Designing a minibinder against a DUF721 domain

A surface that mixes greasy side chains, polar groups and backbone atoms poses a chemical problem: a binder must cover the nonpolar parts while compensating the polar ones for the water they lose. The site on this DUF721 domain-containing protein from the Parcubacteria group is such a surface, formed by a helix and a neighboring strand. All structures and binding outcomes here are computed rather than measured.

Target sequence: MFQSLKHLLPATLSKYKIASATEATLICNAVNQKIEEILKNQATNTKAVYLKDGQIAIQSDSAMLIAELQTYRDAILEDLRRDFPKTQIKSIRFLIA

Starting binder, 63 residues: GPSRATLRKMERQVLEDAEELHRERLAHAEEEGDRELAEQYTRMYEKDVRALKEVYAGKIAAA

Computed backbone of the complex, before any changes:
């Protein structure tokens, strides 16, 4: 099983690399800056919390702010892919907490 | 602003995210054998789904 998983990785990773913990932190910080630009002072308790398997999770305690950020989902992804072109960034996941 | 169809797509996406989080939380509660925690997570999920549906219903009505 582990050998099969290791064998499958090279073809997928030829275009992209797996994000390091440092790079995942940089990406989450970039997302947080975009959230601040979009929501301004309303961004309390709203932040990117992780990047895992190409998925960025944005958490907020407000359904209204999540719905607002969802409007910008594609724009945020386009900016991140431009700024981090060698890291696989597939999607954004919005979480209420 | 976004069309009603676009708003329904956006709503579906965030509800799918909420459901995925709920499955992860339930799996955690099951691993801990904690029935009270599972019930708390279910109440949180139901509250979150209701809030998201209400927000999008308002947006769709205004579109």

At the start, the binder's first helix runs past target Q70 and T71 and along the strand from R93 to L95. Its second helix rests on target A63, M64, A67 and I96. Each trial makes one mutation in the binder and is compared with the baseline, the best design so far.

Problem 1. Is V55A predicted to make the binder less effective at binding the target?

Solution. Yes, less effective. V55, in the second helix, rests against target A63 and M64. The alanine variant cannot be placed with confidence, so its contacts are unknown, but losing two methyl groups plausibly leaves this nonpolar patch poorly covered. V55 stays.

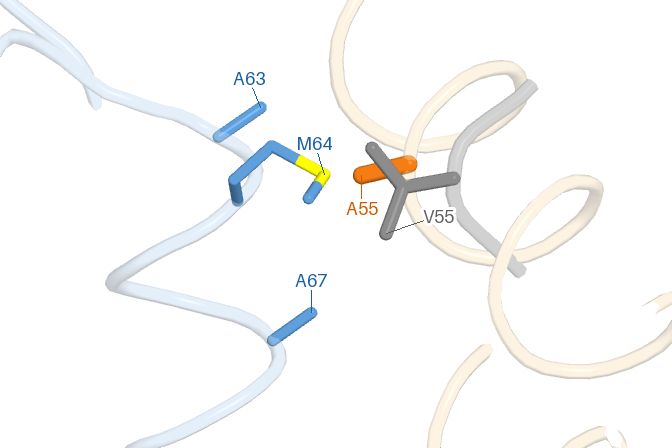
V55A near target A63, M64 and A67, with the old side chain gray, the new one orange and target residues blue. These views use one predicted model apiece and draw its polar contacts as dashes; the discussion ignores those that don't recur across predictions.

Problem 2. Can I order Y56I without expecting to lose binding?

Solution. No, predicted binding drops sharply. Y56, also in the second helix, lies against target A67. This variant has no reliable pose either, which leaves the cause uncertain. Isoleucine is hydrophobic, but its short, branched shape may be a poor substitute for a broad ring. Y56 stays.

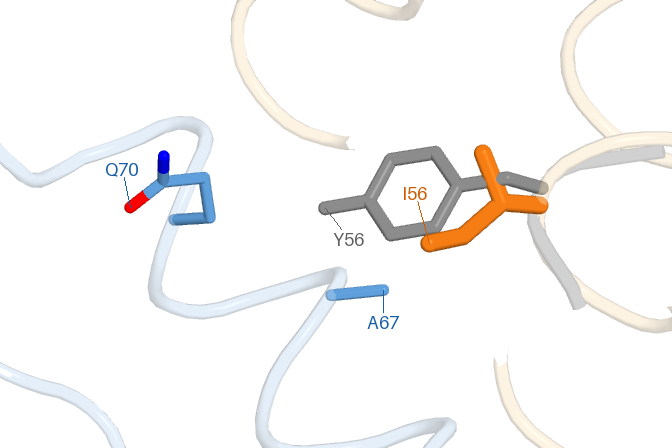
Y56I, laid onto the earlier design's pose, with target A67 and Q70.

Problem 3. Indicate whether M10N raises, lowers or preserves predicted binding.

Solution. It raises it greatly. In the first helix, M10 touches target Q70 and T71, whereas asparagine touches only Q70, so added contact does not explain the gain. A compact amide may suit these polar neighbors better than a long, greasy chain. M10N enters the baseline.

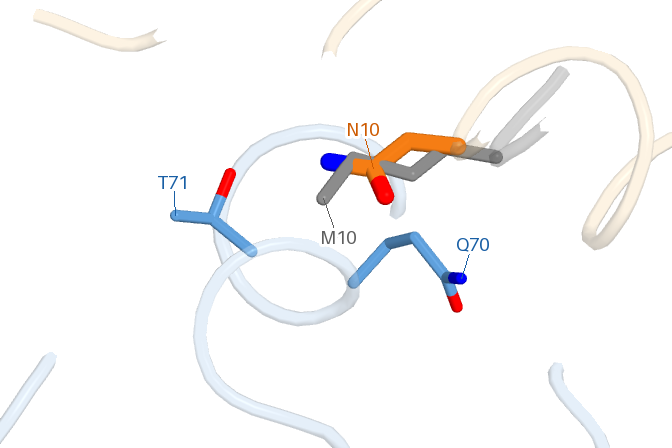
M10N beside target Q70 and T71.

Problem 4. Is the D48N variant predicted to strengthen or weaken binding?

Solution. It is predicted to weaken it. Aspartate and asparagine both sit against target I96 from the second helix, so the contacts offer no explanation. The two are nearly the same shape, which suggests that the negative charge matters. D48 is retained.

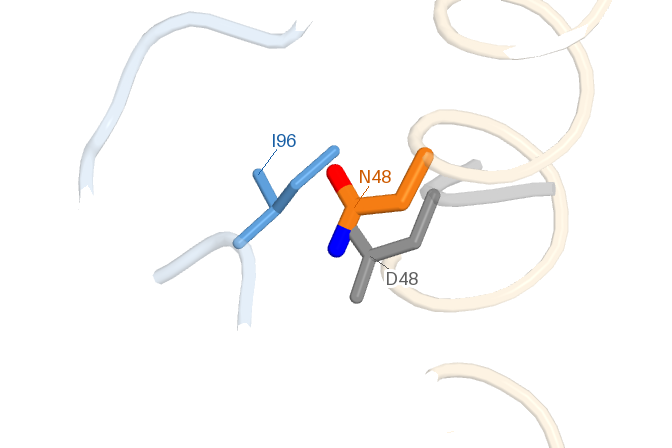
D48N beside target I96.

Problem 5. What happens to predicted affinity when L21N is introduced?

Solution. It rises. Position 21, in the first helix, leans on target L95 both before and after the mutation. The reason for the gain is not evident from that contact, though an amide may be more comfortable than leucine beside the strand's polar backbone and charged R93. L21N joins M10N in the baseline.

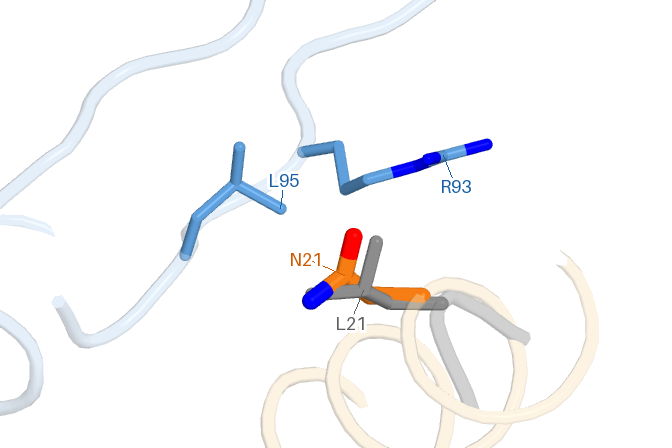
L21N with target R93 and L95.

Problem 6. Would you expect K59R to help the binder engage the target?

Solution. No, modelled engagement is about the same. K59, late in the second helix, contacts target A67. Arginine instead hydrogen-bonds to the A67 backbone and forms a salt bridge with target E68. Such links may only just repay the cost of shedding water and immobilizing a long side chain. The baseline keeps K59.

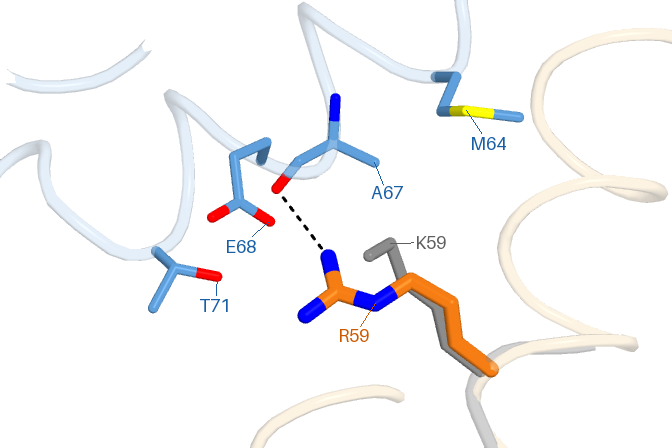
K59R with target M64, A67, E68 and T71.

Problem 7. Does E24R make the binder less effective in the predictions?

Solution. Yes, predicted binding is weaker. E24, in the first helix, forms a salt bridge with target R93. Arginine removes that pairing and puts a positive charge close to R93, so the likely cause is attraction turning into repulsion. E24 remains.

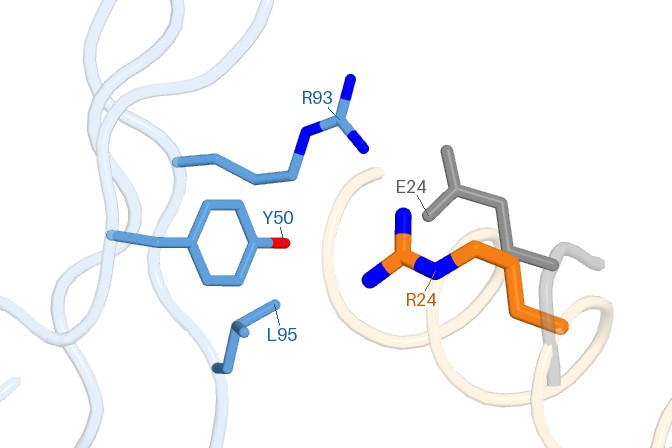
E24R with target Y50, R93 and L95.

Problem 8. Can I order D48Q and expect binding to hold up?

Solution. No, a large loss is predicted. Glutamine keeps aspartate's contact with target I96 and even adds a hydrogen bond to its backbone, so the contacts do not account for the result. Both neutral amides fare worse than aspartate, the longer one especially, suggesting that charge and length each matter. D48 remains.

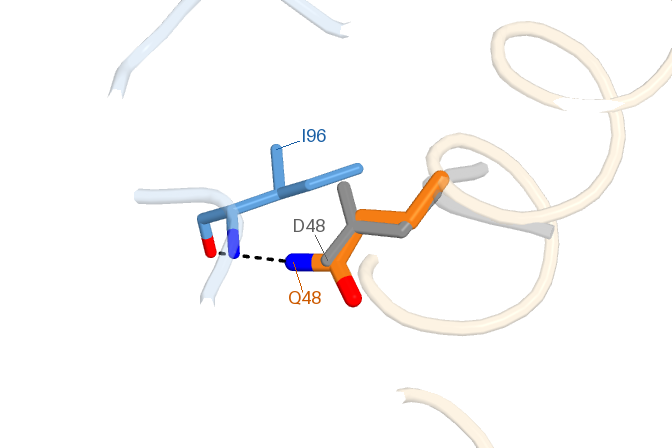
D48Q next to target I96.

Problem 9. Indicate whether N10D is expected to raise, lower or preserve binding.

Solution. It is expected to preserve it. Like binder N10, aspartate lies against target Q70, and it adds a hydrogen bond to that residue. The bond may be offset by the cost of partly burying a charge. With no clear gain, N10 stays.

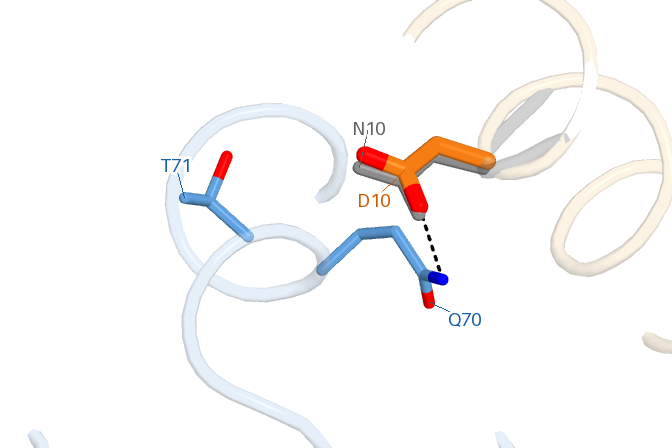
N10D beside target Q70 and T71.

Problem 10. Is the Q13R variant predicted to strengthen or weaken binding?

Solution. Neither; predicted binding stays about the same. Q13, in the first helix, hydrogen-bonds to target Q70. Arginine touches Q70 without that bond and makes a salt bridge with target D74, but also approaches the positive target R73. These gains and losses may cancel. Q13 is kept.

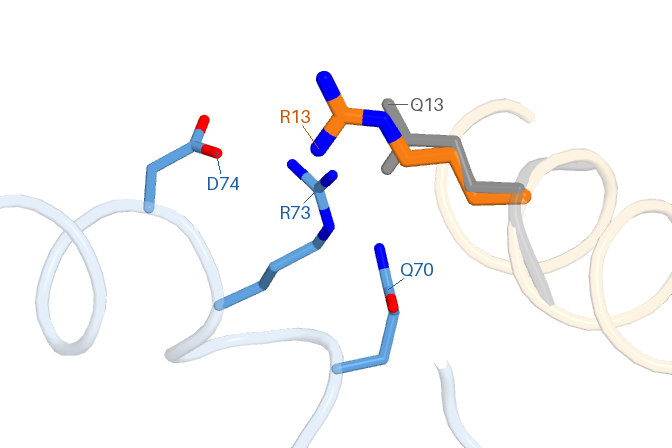
Q13R with target Q70, R73 and D74.

Problem 11. What happens to computed affinity when V14N is introduced?

Solution. Computed affinity rises. V14, in the first helix, rests on target I66 and Q70. Asparagine gives up I66 but stays against Q70 and hydrogen-bonds to it, so pairing two amides seems worth more than the lost nonpolar contact. V14N joins M10N and L21N. In this new baseline, binder N10 also hydrogen-bonds to target T71.

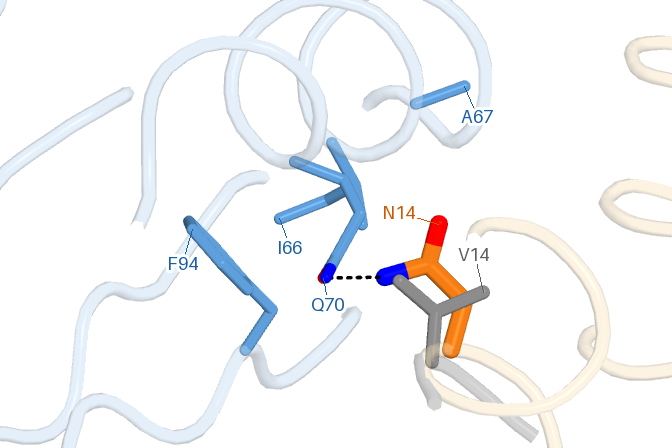
V14N with target I66, A67, Q70 and F94.

Problem 12. Would you expect R25A to help the binder engage the target?

Solution. No, it is predicted to hinder engagement. R25, in the first helix, only grazes target I96 and A97, and alanine makes no consistent contact. Binder N21 gains hydrogen bonds to target R93 and the F94 backbone, yet the design still fares worse. Arginine may contribute through its charge or by supporting the binder's fold. R25 stays.

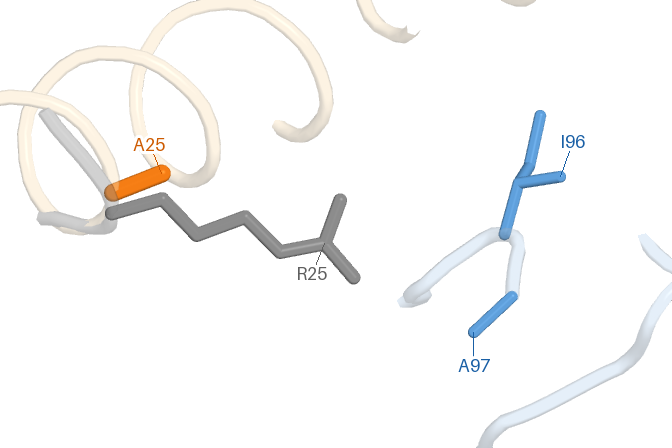
R25A near target I96 and A97.

Problem 13. Is E20R predicted to make the binder less effective?

Solution. No, it is about equally effective in the model. E20, in the first helix, lies against target R93, though without the salt bridge it has in the starting design. Arginine keeps the contact but brings like charges together. Meanwhile, binder N21 gains hydrogen bonds to target R93 and the F94 backbone, and binder R25 gains one to the target's I96 backbone. These may offset the repulsion. E20 is retained.

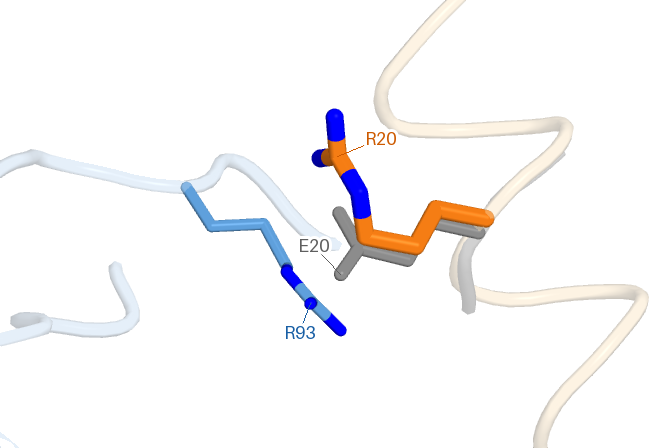
E20R beside target R93.

Problem 14. With N14 now in the binder, can I order N10D without expecting to lose binding?

Solution. No, binding is predicted to drop. N10 now touches target Q70 and hydrogen-bonds to T71, while aspartate only touches Q70. In trial 9, the same mutation had no T71 bond to lose and gained one to Q70, which may explain why it was tolerated there. N10 stays.

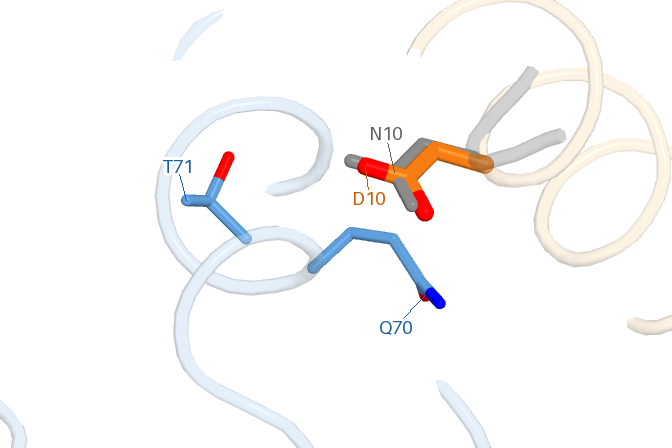
N10D in the N14 baseline, with target Q70 and T71.

Problem 15. Indicate whether E20D raises, lowers or preserves modelled binding.

Solution. It preserves it. The shorter aspartate hardly reaches target R93, which glutamate lies against. Since both shortening the side chain and reversing its charge make little difference, binder position 20 seems to contribute little. E20 stays.

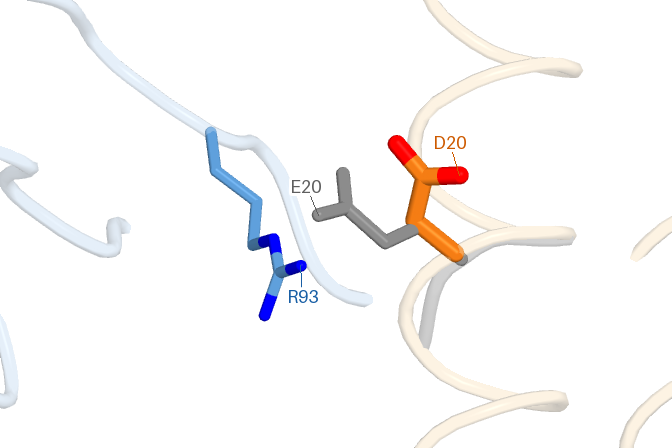
E20D near target R93.

Problem 16. Is the E24D variant predicted to strengthen or weaken binding?

Solution. Neither; the prediction is essentially unchanged. Aspartate is one carbon shorter than glutamate but still forms the salt bridge with target R93. Taken with E24R, this suggests that charge matters more than reach at binder position 24. The baseline keeps E24.

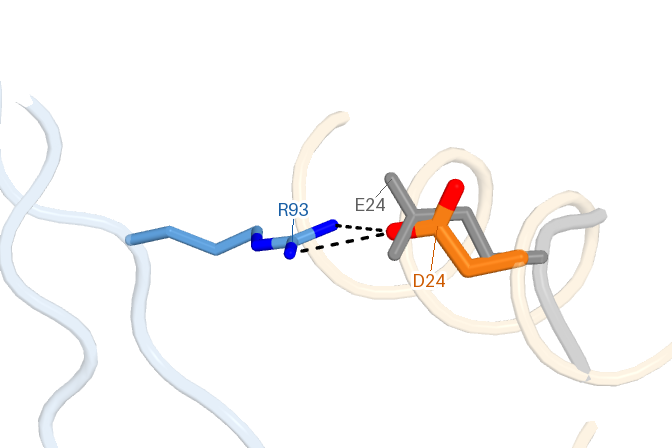
E24D beside target R93.

Problem 17. What happens to predicted affinity when N10A is introduced?

Solution. It falls. Alanine still touches target Q70, but its methyl group cannot replace asparagine's hydrogen bond to T71. Being smaller than the original methionine is apparently not the only requirement here. N10 is kept.

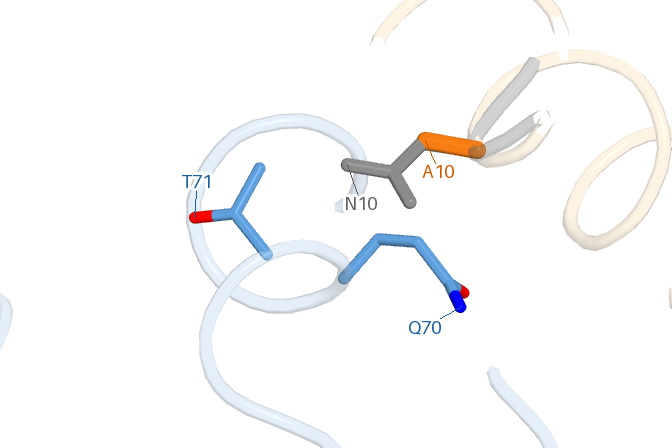
N10A with target Q70 and T71.

Problem 18. Would you expect N10Q to help the binder engage the target?

Solution. No, weaker engagement is predicted. Glutamine keeps both the contact with target Q70 and the hydrogen bond to T71, so the contacts alone do not explain the loss. Its extra carbon may make it harder to fit or costlier to hold still. N10 remains.

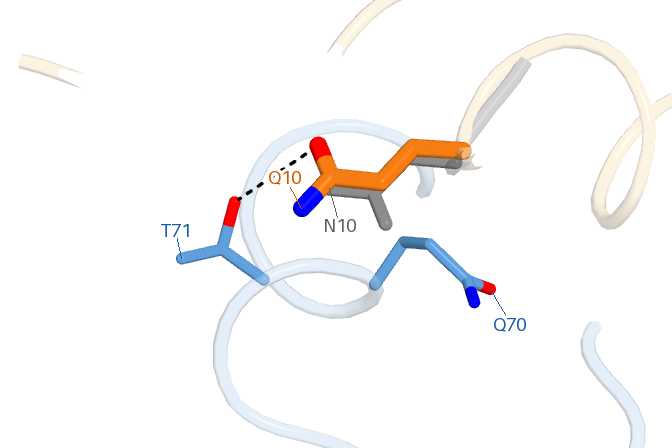
N10Q with target Q70 and T71.

The best design overall carries M10N, V14N and L21N. Its predicted binding is far better than that of the starting design, and its interface is modelled with confidence.

Final sequence: GPSRATLRKNERQNLEDAEENHRERLAHAEEEGDRELAEQYTRMYEKDVRALKEVYAGKIAAA

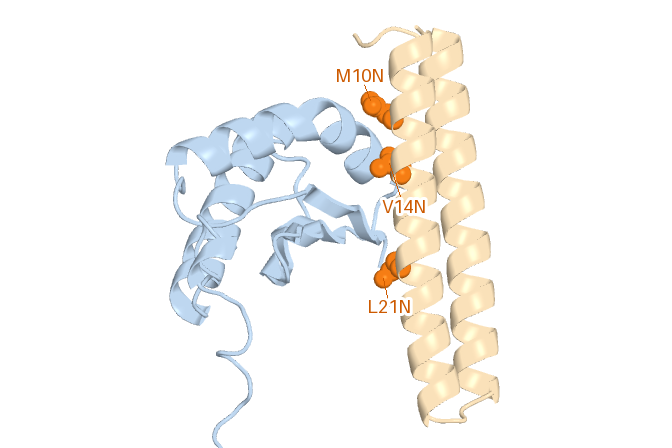
The final complex, with the target pale blue, the binder pale orange and the side chains that differ from the start as orange spheres.

Against this target, the predictions favor a polar face on the binder's first helix. Asparagine does best among the residues tried at binder positions 10 and 14, where it hydrogen-bonds to target T71 and Q70 respectively, and Q13 gives Q70 another partner. Along the target's strand, they favor asparagine over leucine at binder position 21, an acid of either length at 24 to pair with target R93, and arginine over alanine at 25. Binder D17, which bonds to the target's F94 backbone, is present throughout but untested.

On the second helix, the predictions favor keeping V55 and Y56 over target A63, M64 and A67, and the short, charged D48 beside target I96. Binder L52 adds nonpolar contact with target A63 and I96, though it too is untested. Binder positions 13, 20 and 59 tolerate the substitutions tried.

The changes to avoid, by these predictions, are trimming V55, replacing the Y56 ring with isoleucine, putting an amide at 48 or a positive charge at 24, and exchanging N10 for a longer, smaller or acidic side chain in the final design. An extra hydrogen bond or salt bridge is not enough by itself to improve predicted binding; the side chain's size and charge apparently have to suit the spot as well.